The target is the small ubiquitin-related modifier, SUMO.

Target sequence: MSEEKPKEGVKTENDHINLKVAGQDGSVVQFKIKRHTPLSKLMKAYCERQGLSMRQIRFRFDGQPINETDTPAQLEMEDEDTIDVFQQQTGGTSSRGTIPTPGGCPNICC

Starting binder: LYTFERTKNDLRALIRFSESGREYDAILYHKRYGGRYYRAADYYSEVDGDIINLYIRFRDSDGMYYLLEIEYDKRSGYFRWQMYIVIQ

The two are predicted to dock like this:
């Protein structure tokens, strides 16, 4: 029986899980975070890296909004799970009643 | 010898393998920007048969903490890597 240590003072991130944050543009940023660490830290780091404001975007897991105090443990996240990022809908009035169409056949009901 | 360049806010990490016999050690140098050196926080390596795994932690100029994982197969000569932001 030998005493098992990580190699000489270098901590691996074995207490962390890997989470992916997927943007609507198809980008993916990977994070390591402990299960009991608030996801707000991850969200802030994402915004800082991407040059975005927390007010400009929303984070969701399994379709549910992520609150600032939520932790991976509370949301029962597992290794390699994905968090989705969406644009915050800022208060545009629907001025024409037109439904945005992504370059398809626009149909406007009269 | 493999050199990895990671650019974020003008920070670059250069990774050099020292040859000493048949093993490879990662020696991390932050490329000097504006007359300053940035040293990697630490590194760790494993050898498992023909596979060398490298775990390299470093910070960019904003203090964001990264882990670079490299898997190198000595037999094939191919490698792959992944980069993570580590939330402290």
């Amino acid at each position: 029986m030998s005493e098992e240590k990580p190699k000489e003072g270098v901590k691996t991130e074995n207490d962390h899980i890997n989470l992916k944050v997927a943007g609507q543009d198809g980008s993916v940023v990977q994070f390591k975070i402990k299960r009991h660490t608030p996801l707000s830290k991850l969200m802030k780091a994402y915004c800082e890296r991407q040059g975005l404001s927390m007010r400009q975007i929303r984070f969701r897991f399994d379709g549910q909004p992520i609150n600032e105090t939520d932790t991976p443990a509370q949301l029962e996240m597992e290794d390699e799970d994905t968090i989705d990022v969406f644009q915050q809908q800022t208060g545009g009035t629907s001025s024409r009643g037109t439904i945005p169409t992504p370059g398809g056949c626009p149909n406007i009901c009269c | 010898l493999y050199t990895f360049e990671r650019t974020k806010n003008d920070l670059r990490a250069l990774i050099r393998f020292s040859e000493s016999g048949r093993e490879y050690d990662a020696i991390l140098y932050h490329k000097r920007y504006g007359g300053r050196y940035y040293r990697a926080a630490d590194y760790y390596s494993e050898v498992d048969g023909d596979i060398i795994n490298l775990y390299i932690r470093f910070r960019d100029s904003d203090g964001m903490y990264y882990l670079l994982e490299i898997e190198y197969d000595k037999r094939s000569g191919y490698f792959r890597w992944q980069m993570y932001i580590v939330i402290q």

The structures and binding effects described here are computed, and experiments would be needed to confirm them.

Our first trial is K8->E, on the binder's first strand, where the lysine makes no lasting contact with the target. The edit is predicted to leave binding about the same. The glutamate finds no partner either, which probably explains why reversing the charge matters so little. The starting design remains the baseline, the best design so far, on which each trial is built.

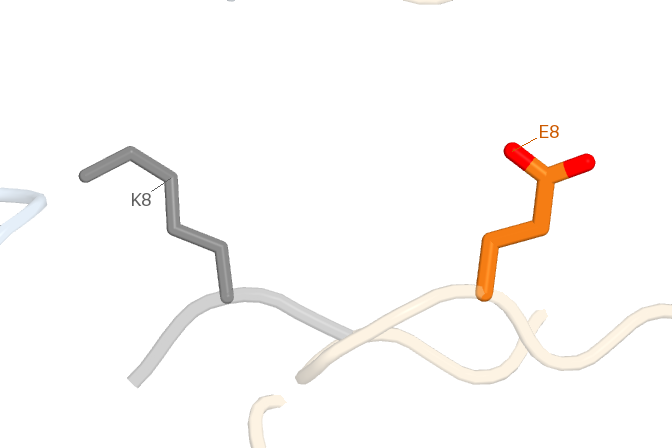
K8->E, with the old binder laid onto the new pose and no target residue near enough to draw; close-ups show old side chains in gray, new ones in orange and target residues in blue. The close-ups each come from a single predicted structure, whose polar contacts are dashed; the text goes by what most predictions agree on, which may be fewer bonds.

Next come S45->Y, Y84->Q and I85->L together. S45, on strand 5, has no steady target contact. On strand 8, Y84 lies against the target's N18, Q30 and K32, while I85 pairs its backbone with target Q30 and K32 and touches target F31 and R49. This combination is predicted to diminish binding greatly, and we drop it. No reliable pose emerges. Disturbing the paired strand is a plausible cause, but we cannot single out an edit.

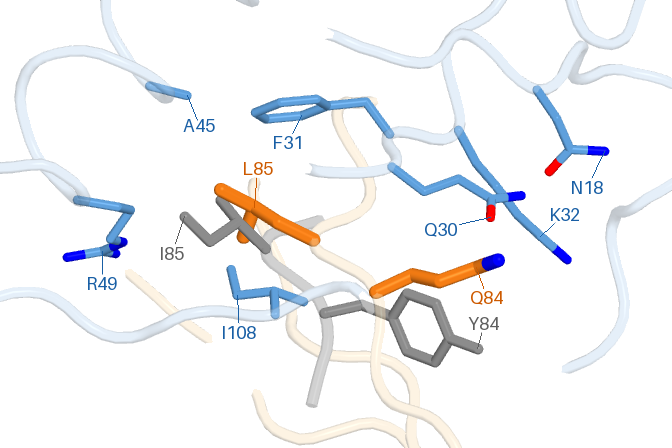
I85->L and Y84->Q, with target residues including N18, Q30, F31, K32 and R49.

The third trial combines Y84->Q with Y43->A and E46->L on strand 5. Binder Y43 has no steady partner, and E46 only grazes target K7. Binding is predicted to diminish sharply, again without a trustworthy pose, so the baseline stands. The edit shared with the previous trial suggests that glutamine cannot replace the broad ring of Y84, though the other edits may contribute.

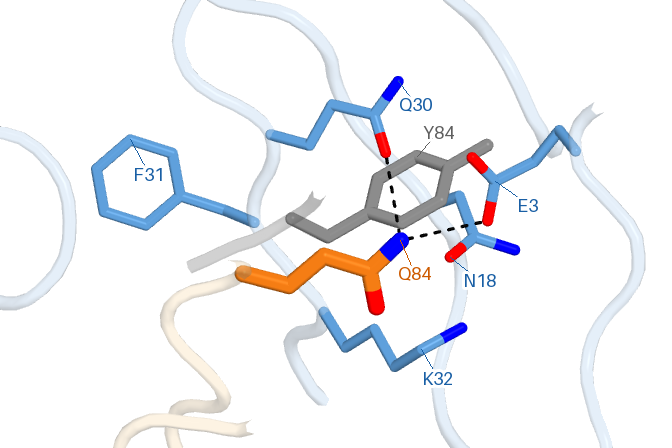
Y84->Q, with target N18, Q30, F31 and K32.

Now take R6->N and R57->Y. R6, on strand 1, does not engage the target, whereas R57, on strand 6, forms a salt bridge with target E13. Predicted binding is essentially unchanged, and neither edit is kept. Binder N6 stays free, and Y57 just brushes target V10 and E13. Binder Y44 leaves target V10, while binder Q82 meets target Q30. The salt bridge seems dispensable here, or its loss is offset.

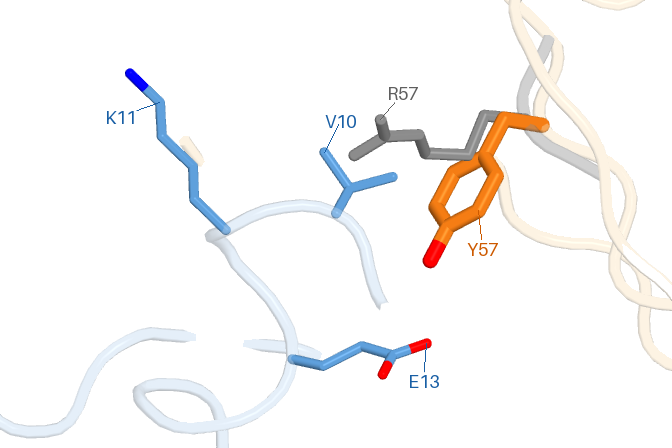
R57->Y, with target V10, K11 and E13.

R6->F replaces the same unengaged arginine with an aromatic ring. This is predicted to make little difference, so the baseline holds. The phenylalanine makes no steady contact. The pose shifts, bringing binder Y44 to target K11 and binder Q82 to target Q30, with no evident benefit.

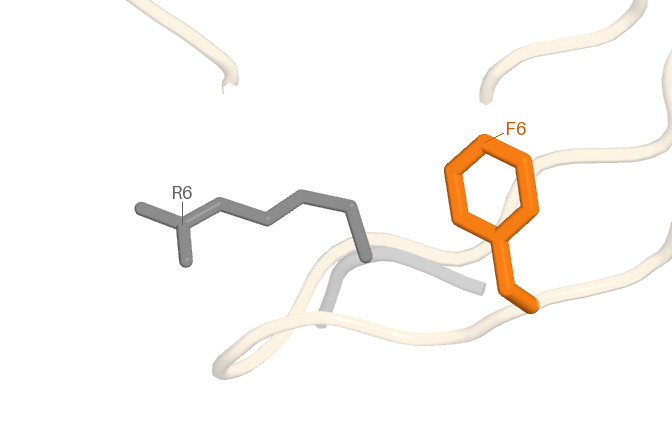
R6->F, with the old binder laid onto the new pose and no target residue close enough to show.

The next trial joins R6->E with I85->Y and I87->S. We have met R6 and I85. I87, just past strand 8, nestles among the target's F31, I33, K41 and L42, and its backbone hydrogen-bonds to target H16 and K32. The trio is predicted to diminish binding and is set aside. There is no dependable pose to inspect. A small polar serine may cover that largely hydrophobic patch poorly, and tyrosine may crowd position 85.

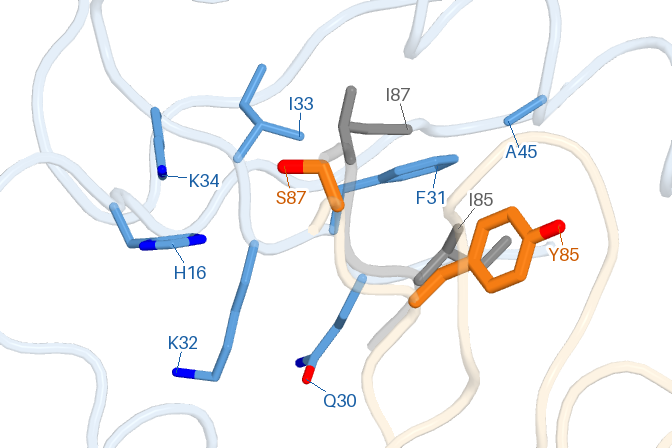
I87->S and I85->Y, with target residues including H16, Q30, F31, K32 and I33.

E46->D shortens the strand 5 acid that grazes target K7. Predicted binding stays level, and we keep the glutamate. The pose moves and the aspartate has no lasting contact, so that glancing touch was probably worth little.

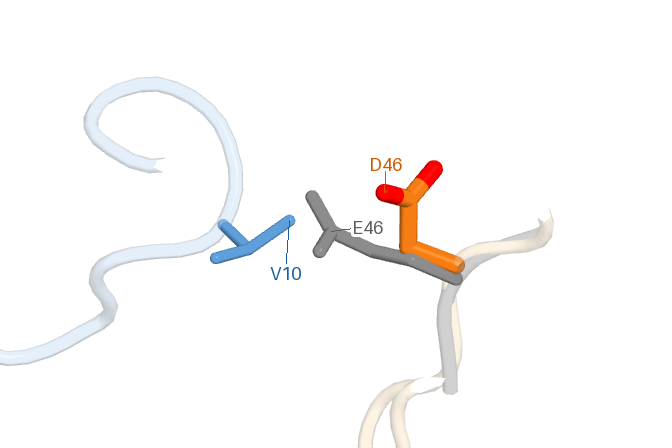
E46->D, with target V10 and the old binder laid onto the new pose.

On the same strand, D42->N neutralizes an aspartate that has no steady target partner. The edit is predicted to boost binding, and it enters the baseline. In a shifted pose, N42 rests against target G9, binder Y43 forms a backbone hydrogen bond with that glycine, and binder Y44 reaches target K11. Removing a negative charge may ease the approach of this target loop, which carries the acidic E8.

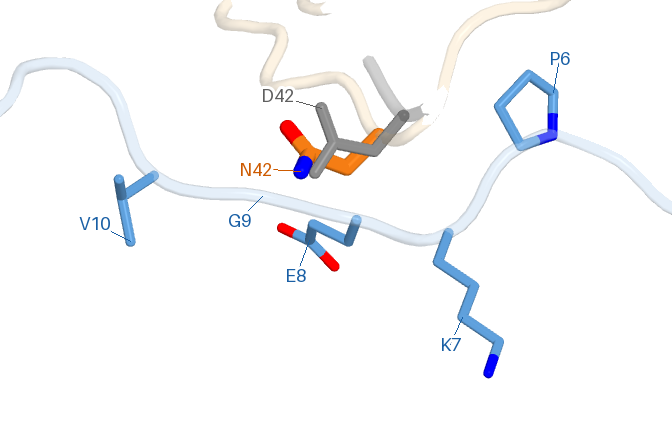
D42->N, with target P6, K7, E8, G9 and V10.

Then we have D62->L with Y84->M. D62, in a binder loop, sits near the like charge of target E48, and Y84 lies against target Q30 and K32. The pair is predicted to diminish binding severely and is discarded. No pose is reliable enough to interpret. Any relief of repulsion may be outweighed by losing the ring, or leucine may itself suit that loop poorly.

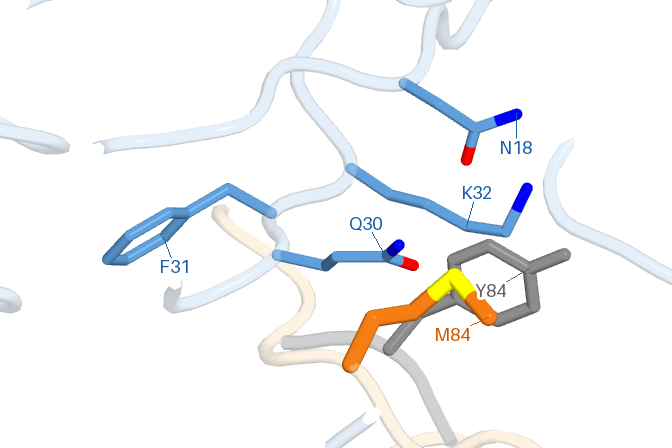
Y84->M, with target N18, Q30, F31 and K32.

K8->W returns to the strand 1 lysine, still without a target contact. Tryptophan is predicted to boost binding, and we carry it forward. It lies against target R49, and as the pose adjusts, binder D10 forms a salt bridge with that arginine. Binder Q82 meets target Q30, while binder Y43 loses its bond to target G9. A large flat ring suits arginine's planar, positive end, which may explain the gain.

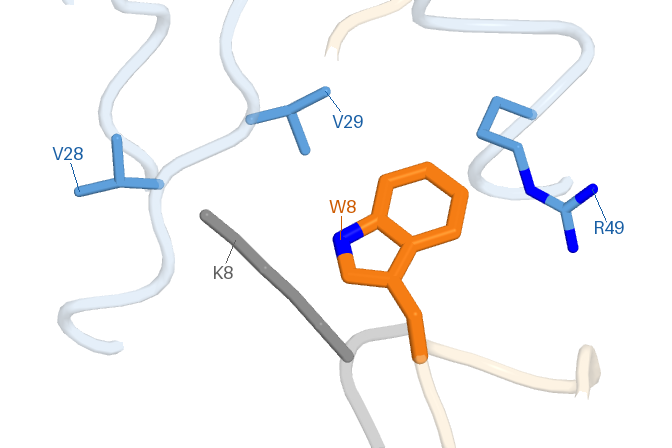
K8->W, with target V28, V29 and R49.

Consider E19->Y, E46->H and Y84->S. E19 is in a binder loop with no steady contact, E46 now forms a salt bridge with target K11, and Y84 covers target N18, Q30 and K32. Together these edits are predicted to diminish binding greatly, and none is kept. Neither Y19 nor H46 engages the target. S84 hydrogen-bonds to target Q30 and still touches target K32, but misses N18. The shifted binder picks up target P6 and K7 while losing contacts with target K11 and the salt bridge to target R49. Both the missing ring and the missing acid could matter.

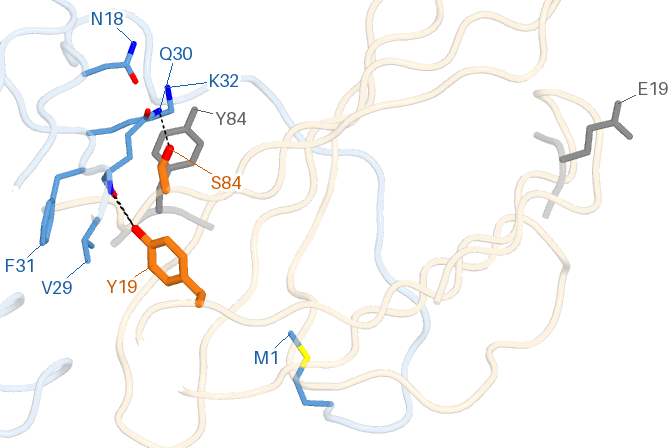
Y84->S and E19->Y, with target residues including N18, Q30, F31 and K32.

The following trial pairs H30->D with N42->R. Binder H30, on strand 3, has no lasting contact, and N42 by now only skims target G9 and V10. Binding is predicted to get a boost, so both edits join the baseline. The contacts do not explain why. Binder D30 has no steady partner, R42 only brushes target E8 and G9, and binder R32 comes near the like charge of target R49. Longer-range attraction is one possibility.

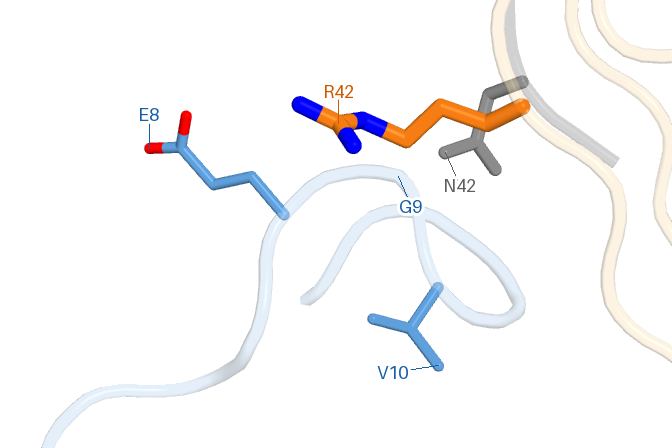
N42->R, with target E8, G9 and V10.

M64->L changes a strand 7 methionine that lies along the target's helix at A45, E48 and R49. This single edit is predicted to diminish binding sharply, so methionine stays. Leucine scarcely reaches target A45, the pose shifts, and binder W8 leaves target R49. New polar contacts, from binder N9 and D30 to target R49 and from binder Y33 to target E48, do not make up the difference. Methionine's long, flexible chain probably follows the helix surface better than branched leucine can.

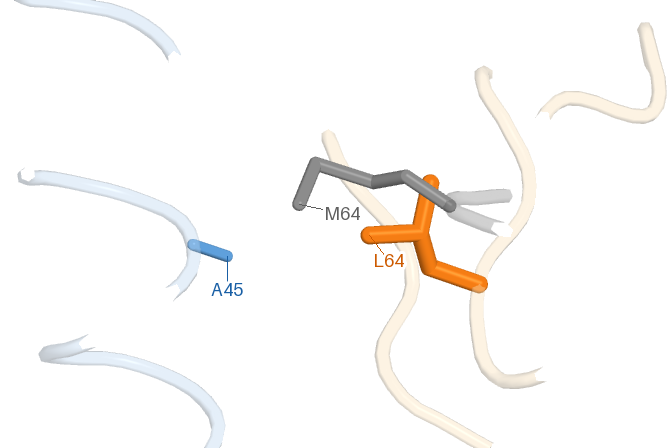
M64->L, with target A45 and the old binder laid onto the new pose.

L11->S changes a strand 2 leucine that rests against target R49. It is predicted to diminish binding by a wide margin, and we retain leucine. The serine hydrogen-bonds to that arginine, but binder W8 loses contact with it. One exposed hydrogen bond, competing with water, seems a poor trade for nonpolar packing.

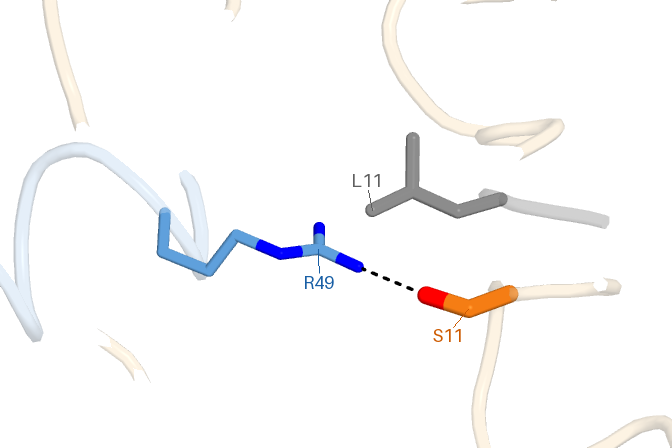
L11->S, with target R49.

Now we combine W8->K, D62->N and Y72->F. W8 lies against target R49, D62 remains near target E48, and Y72, on strand 7, has no steady contact. The set is predicted to boost binding and becomes the baseline. N62 hydrogen-bonds to target E48, K8 only grazes target V28, and F72 stays unengaged. Binder N9 and D30 gain a backbone hydrogen bond and a salt bridge, respectively, to target R49. Binder R32 bonds to the backbone of target E48, while binder Q82 loses its packing against target Q30. Turning repulsion into a hydrogen bond at position 62 is an appealing explanation, but no variant isolates it.

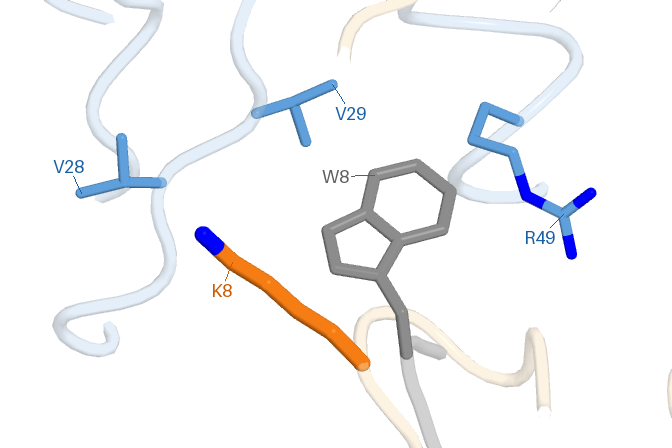
W8->K, with target V28, V29 and R49.

Next are E46->F and I87->T. E46 holds its salt bridge to target K11, and I87 sits among target F31, I33, K41 and L42. These edits are predicted to diminish binding greatly, leaving the baseline in place. F46 lies against target K7 instead, and binder Y44 and R57 lose contacts with the target loop around K11. T87 keeps the backbone bond to target K32 but loses the packing and the bond to target H16. Threonine is probably too small and polar for that patch, although either edit could drive the decline.

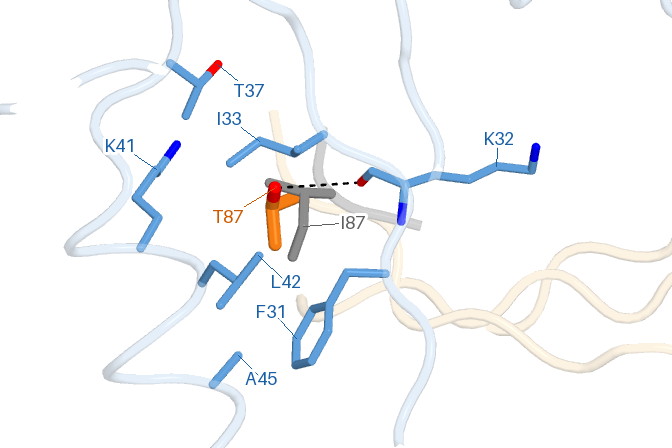
I87->T, with target residues including F31, K32, I33, K41 and L42.

The best design overall therefore carries H30->D, D42->R, D62->N and Y72->F, with lysine back at position 8. Together, these edits are predicted to boost binding greatly over the start, and the interface is modelled with confidence.

Final binder: LYTFERTKNDLRALIRFSESGREYDAILYDKRYGGRYYRAARYYSEVDGDIINLYIRFRDSNGMYYLLEIEFDKRSGYFRWQMYIVIQ

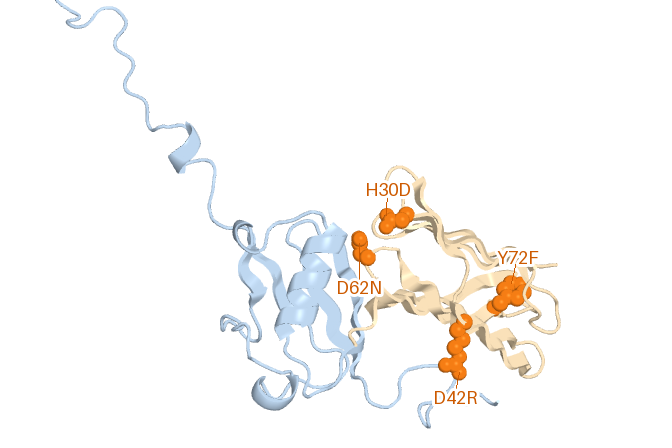
The whole final complex, with the target in pale blue, the binder in pale orange and side chains that differ from the start as orange spheres.

So what does this target want? The predictions favor a binder strand that pairs backbone to backbone with target Q30 and K32. Along it, they favor a broad aromatic side chain at binder position 84, and isoleucines at 85 and 87 against the hydrophobic surface around target F31. Every trial that altered these residues is predicted to diminish binding, although each carried several edits.

At the target's helix, single edits give the clearest evidence: the predictions favor flexible methionine at binder position 64 and nonpolar leucine at 11. With less certainty, they favor a neutral hydrogen-bonding side chain at binder position 62, facing target E48, and an acid at binder position 30, facing target R49. Beside the target's N-terminal loop, they prefer asparagine or arginine to aspartate at binder position 42, and tentatively support binder E46 opposite target K11.

The predictions argue against putting acids beside the target's acids, and against trading well-fitted nonpolar side chains for small polar ones, even when the trade offers a new hydrogen bond.